# Nanobody mutations at a helical site on a Thermus Roadblock/LAMTOR2 protein

The target was a Roadblock/LAMTOR2 domain-containing protein from Thermus, possibly one domain of it. The site was a helical surface of hydrophobic residues and threonines, bordered by charged side chains.

Target sequence: MVGAEAIEALGREILEALKRRTGAEGEGYVLWGLTPAELITSLTGLAKEVPALVPRLPLYAERIRQGGFTLLVLLVGQEGEVYLVGTEAPLELLPRGVA

Starting nanobody: EVQLVESGGGLVQAGGSLRLSCAASGSISSPNVRGWYRQAPGKQRVVVASIFSDGKTTYSNSVKGRFTISRDNAKNTVYLQMNSLKPEDTAVYYCWLLDSDGNSYWGQGTQVTVSS

All structures and binding outcomes here were computed, and none was measured. Numbering ran sequentially along each chain, not by an antibody scheme. Each candidate was built on the reference, the best design so far, and compared with it.

## CDR2 and its neighbors

The first candidate had leucine in place of Val33, tyrosine in place of Phe52 and glutamine in place of Leu98. The originals had rested against target Thr44, the Ala47/Lys48 pair and Ala61, respectively. Predicted binding was greatly reduced. No reliable complex emerged, and the three effects could not be separated.

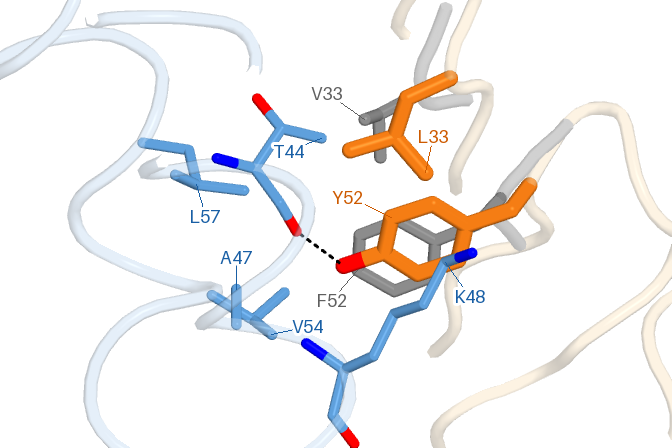
Tyrosine in place of Phe52 and leucine in place of Val33 near target Thr44, Ala47 and Lys48, with old side chains gray, new ones orange and target residues blue. Each close-up shows one of several predicted models, with close polar atoms joined by dashes; the discussion ignores those that don't recur across predictions.

Phenylalanine was tried in place of Asp54, which formed a salt bridge with target Lys48. This candidate scored far below the reference. Its binding position was uncertain, probably because a neutral ring could not replace the charge pairing.

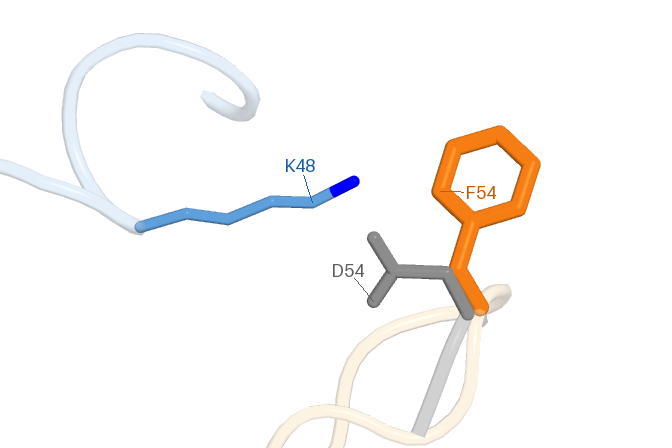
Phenylalanine in place of Asp54, beside target Lys48.

Glutamate in place of Phe52 changed the side chain lying against target Ala47 and Lys48. The calculation strongly disfavored it and gave no dependable arrangement. Although a lysine was nearby, this position seemed to need a nonpolar surface more than a charge.

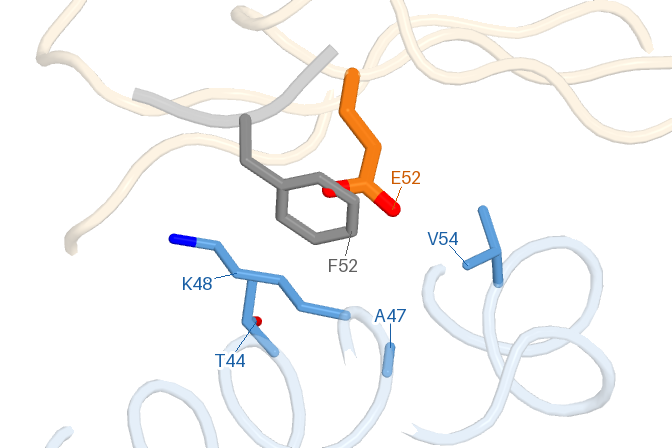
Glutamate in place of Phe52, near target Ala47 and Lys48.

Arginine was put in place of Lys56, which touched target Lys48 and hydrogen-bonded to its backbone. Predicted binding was much weaker, with no well-defined complex. The positive charge was preserved, so arginine's broader tip may have fitted poorly.

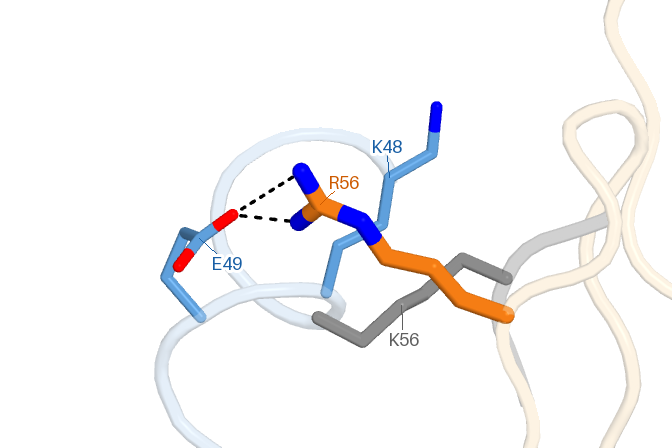
Arginine in place of Lys56, near target Lys48 and Glu49.

Isoleucine in place of Phe52 offered target Ala47 and Lys48 a branched chain instead of a ring. It scored far below the reference and could not be placed reliably. Hydrophobicity alone was apparently insufficient, suggesting that the flat ring mattered.

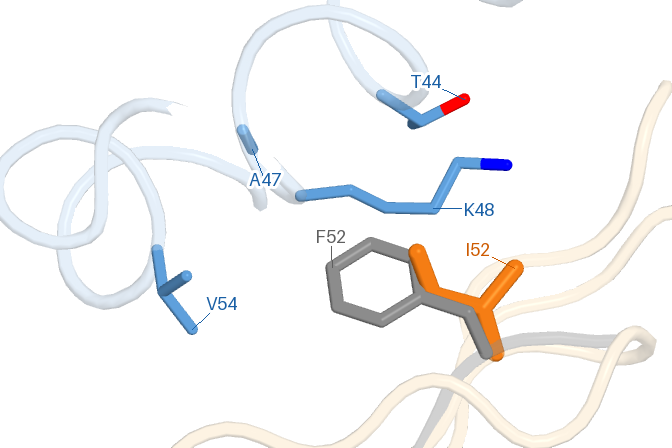
Isoleucine in place of Phe52, overlaid on the reference pose near target Ala47 and Lys48.

## CDR3 and its neighbors

The next candidate combined glutamine in place of Val33, methionine in place of Gly102 and histidine in place of Ser104. Val33 had contacted target Thr44, while Gly102 grazed Ile40, Ala61, Glu62 and Arg65, and Ser104 grazed Pro58. The combination was predicted to weaken binding sharply, leaving the pose unresolved. All three side chains grew, so crowding was plausible.

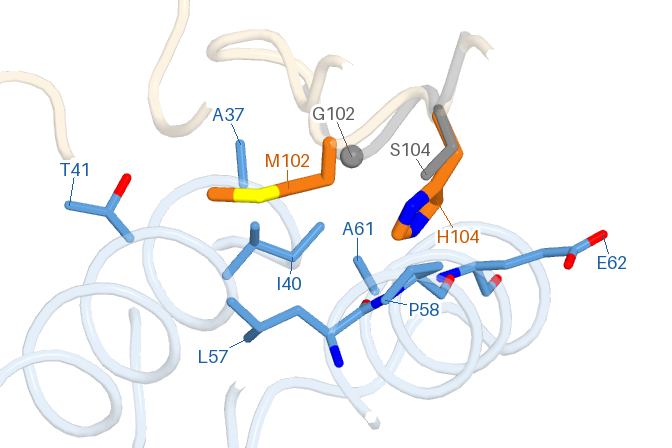
Methionine in place of Gly102 and histidine in place of Ser104, overlaid on the reference pose near target Ile40, Pro58 and Ala61.

Tyrosine was introduced in place of Asn103, a hydrogen-bond partner of target Arg65. Predicted binding improved, and this candidate became the reference. Tyr103 lay against Arg65, probably helped by the broad contact and cation–π attraction that an aromatic ring can offer arginine.

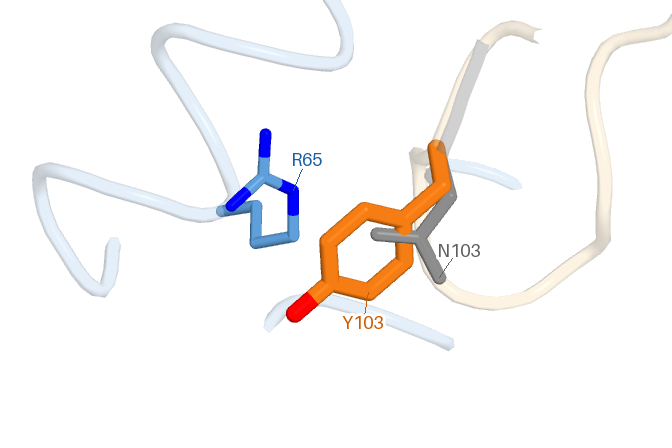
Tyrosine in place of Asn103, beside target Arg65.

Tyrosine in place of Gly102 was paired with asparagine in place of Ser104, at two positions that only brushed the target. The pair was strongly disfavored by the calculation, and no convincing complex formed. Position 102 may have lacked room for a large side chain, although neither mutation was tested alone.

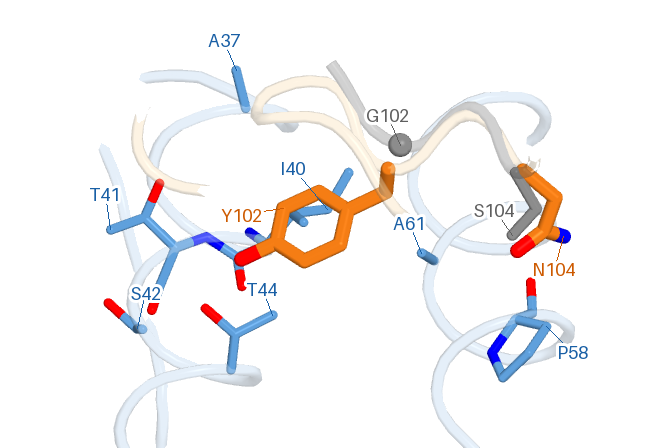
Tyrosine in place of Gly102 and asparagine in place of Ser104, overlaid on the reference pose near target Ile40, Thr44 and Pro58.

Another candidate carried phenylalanine in place of Ser50, which skimmed target Val54, and isoleucine in place of Tyr103, the partner of Arg65. It scored far below the reference, with its placement uncertain. Added bulk at 50, loss of the ring at 103, or both could have been responsible.

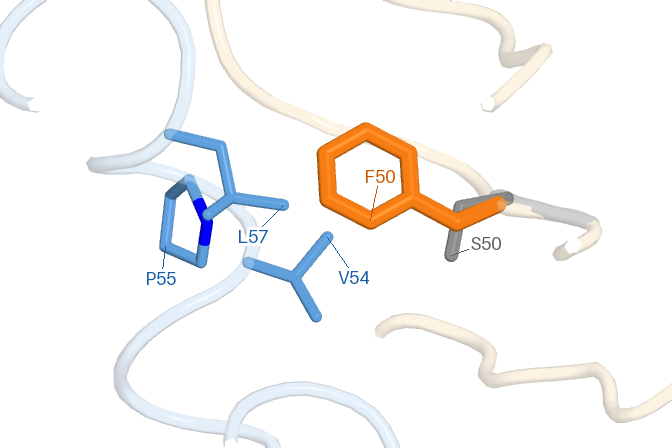
Phenylalanine in place of Ser50, overlaid on the reference pose near target Val54, Pro55 and Leu57.

Tyrosine in place of Phe52 was then combined with aspartate in place of Tyr103. Phe52 had covered target Thr44, Ala47 and Lys48, and Tyr103 had met Arg65. Predicted binding fell steeply, and no trustworthy pose remained. Any charge pairing with Arg65 seemingly failed to offset the lost ring or the added hydroxyl at 52.

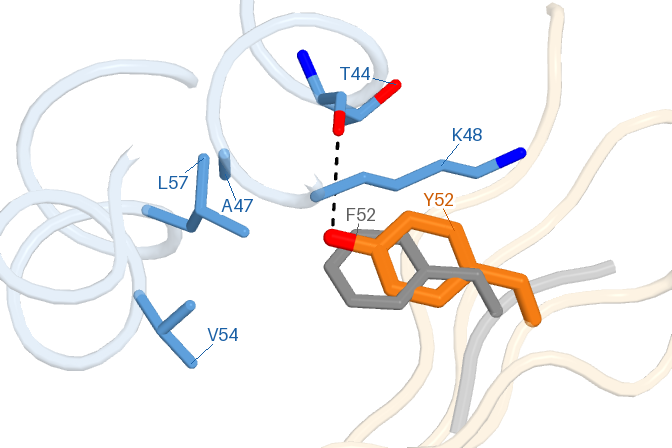
Tyrosine in place of Phe52, near target Thr44, Ala47 and Lys48.

## CDR1 and the surrounding interface

Leucine in place of Asn32, which had no consistent target contact, came with isoleucine in place of Thr58, which touched target Val54. Together they were predicted to strengthen binding, and both entered the reference. Leu32 reached target Thr41 and Thr44, and Ile58 stayed on Val54. Nanobody Tyr37, Phe52 and Leu98 gained contacts with target Pro58, Leu57 and Ile40, respectively, while Val33 drew back from Thr44. Broader nonpolar contact was the likely shared benefit.

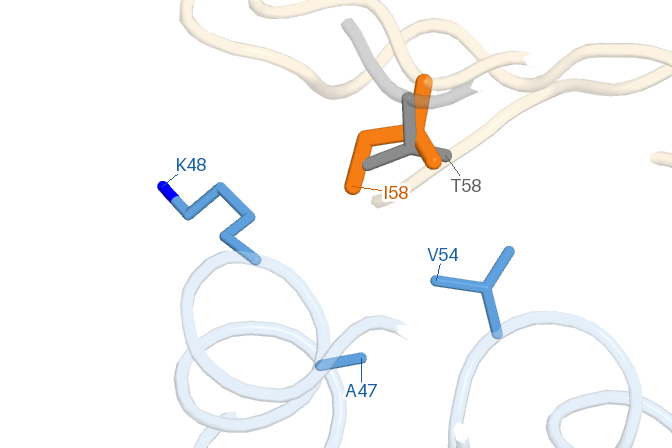
Isoleucine in place of Thr58, near target Ala47, Lys48 and Val54.

Glutamine in place of Phe52 and valine in place of Trp96 removed two rings, the first touching target Thr44, Ala47, Lys48 and Leu57, the second Leu57 and Pro58. Predicted binding was far weaker. The nanobody shifted: Gln52 met target Val54, Val96 kept only Pro58, and Leu32 lost both threonines. New contacts from nanobody Val33 and Tyr37 did not compensate, suggesting that one or both rings had anchored the pose.

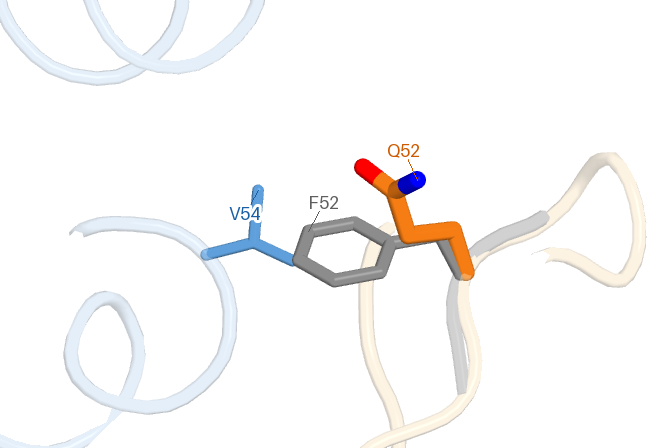
Glutamine in place of Phe52 near target Val54, with the earlier nanobody overlaid on the new pose.

Histidine was tried in place of Val33, by then only in slight contact with target Thr44 and Leu57. The calculation heavily disfavored it. His33 reached Leu57, but nanobody Leu32 lost Thr44 and Phe52 lost Leu57. The rigid, polar ring may have disturbed its neighbors.

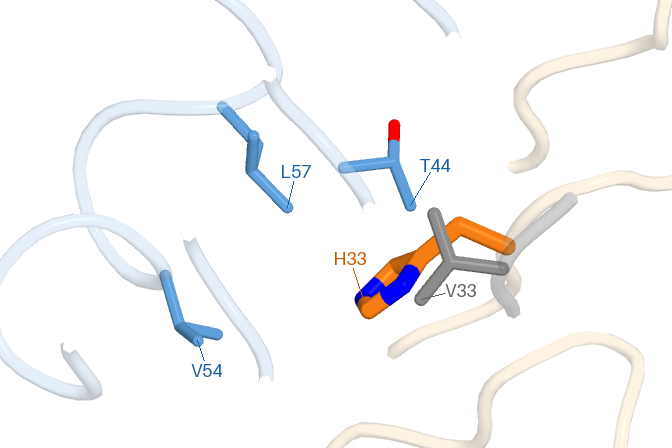
Histidine in place of Val33, near target Thr44, Val54 and Leu57.

Isoleucine in place of that lightly engaged Val33 was accompanied by proline in place of Ser29 and isoleucine in place of Pro31, both without steady target contacts. This candidate scored above the reference and replaced it. Ile33 settled against target Thr44 and Leu57, while positions 29 and 31 still had no regular partner. Leu32 gained target Ile40, Ile58 traded Val54 for Pro51, and the Gly102 backbone hydrogen-bonded to Arg65. Nanobody Tyr37 and Phe52 lost target Pro58 and Leu57, respectively. Better filling at 33 or a reshaped loop could have explained the gain.

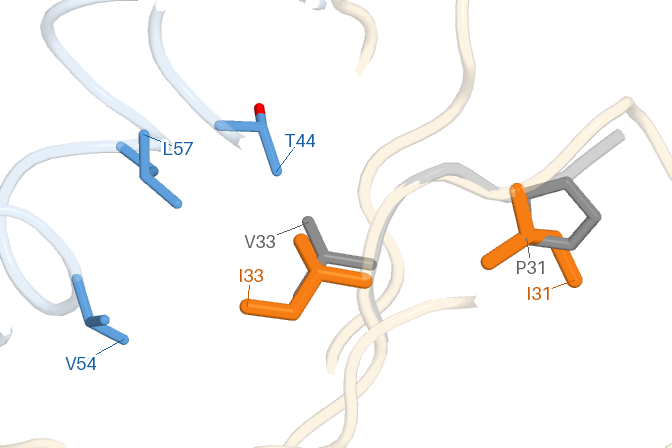
Isoleucine in place of both Val33 and Pro31, shown with target Thr44, Val54 and Leu57.

Asparagine in place of Ser50 and lysine in place of Ser104 enlarged residues at the edges of target Val54 and Pro58. Predicted binding was severely reduced, and the docking was uncertain. Larger polar groups may have suited these nonpolar neighbors poorly.

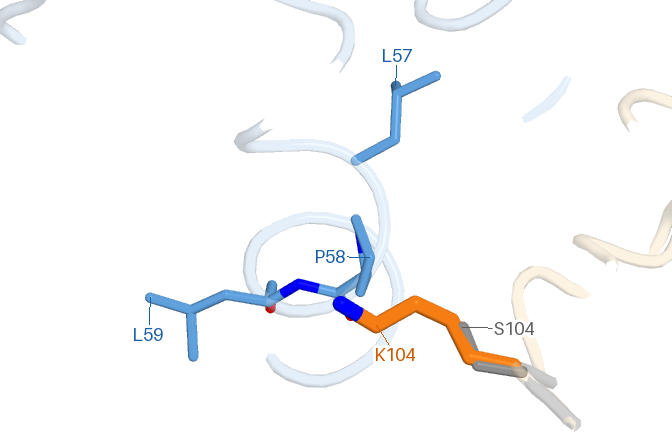
Lysine in place of Ser104, overlaid on the reference pose near target Leu57, Pro58 and Leu59.

Phenylalanine in place of Leu32, which contacted target Ile40, Thr41 and Thr44, was tested with asparagine in place of Tyr103, which lay on Arg65. The candidate scored far below the reference and had no credible pose. Asn103 had been compatible with the starting complex, so a poor fit of Phe32 may have contributed.

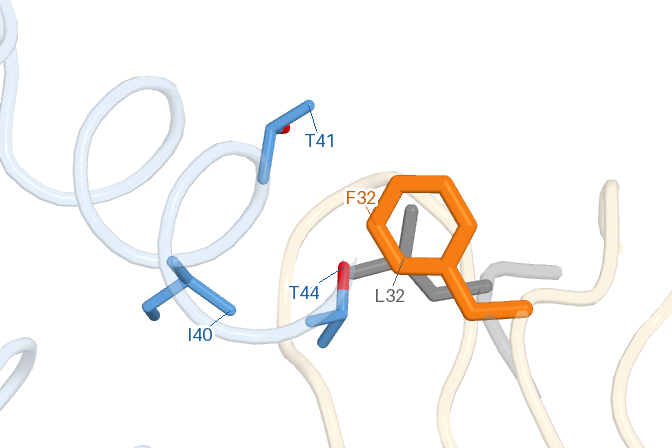
Phenylalanine in place of Leu32, near target Ile40, Thr41 and Thr44.

## The complete interface

The best design carried Pro29, Ile31, Leu32, Ile33, Ile58 and Tyr103. Its interface was confidently modelled, and its predicted binding was far stronger than that of the starting nanobody.

Final nanobody: EVQLVESGGGLVQAGGSLRLSCAASGSIPSILIRGWYRQAPGKQRVVVASIFSDGKTIYSNSVKGRFTISRDNAKNTVYLQMNSLKPEDTAVYYCWLLDSDGYSYWGQGTQVTVSS

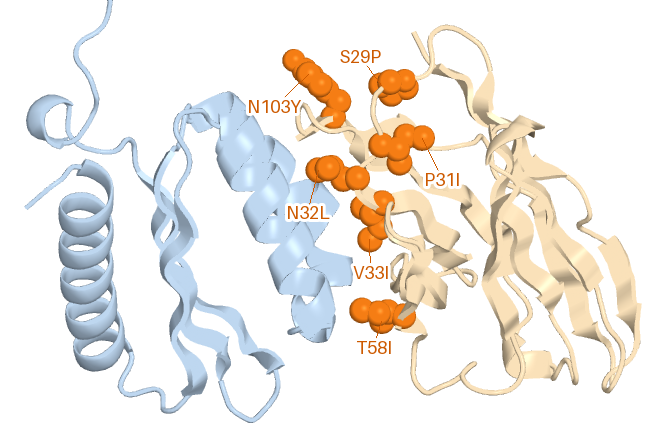
The final complex, with the target pale blue, the nanobody pale orange and side chains differing from the start as orange spheres.

The predictions favored aliphatic side chains on the target's nonpolar patches: Leu32 on Ile40, Thr41 and Thr44, Ile33 on Thr44 and Leu57, and Ile58 by Lys48 and Pro51, although each arrived with other mutations. Around target Lys48, they favored the ring of Phe52, the negative charge of Asp54 and lysine at 56. Target Arg65 was best served by aromatic Tyr103 and the Gly102 backbone. Nanobody Val47, Trp96 and Trp106 supplied the remaining hydrophobic cover over target Pro55, Leu57 and Pro58.

The calculations argued against replacing Phe52, removing the charge at 54, or using arginine at 56 or histidine at 33. On weaker evidence from combined mutations, they also favored keeping Trp96 and leaving Ser50, Gly102 and Ser104 small.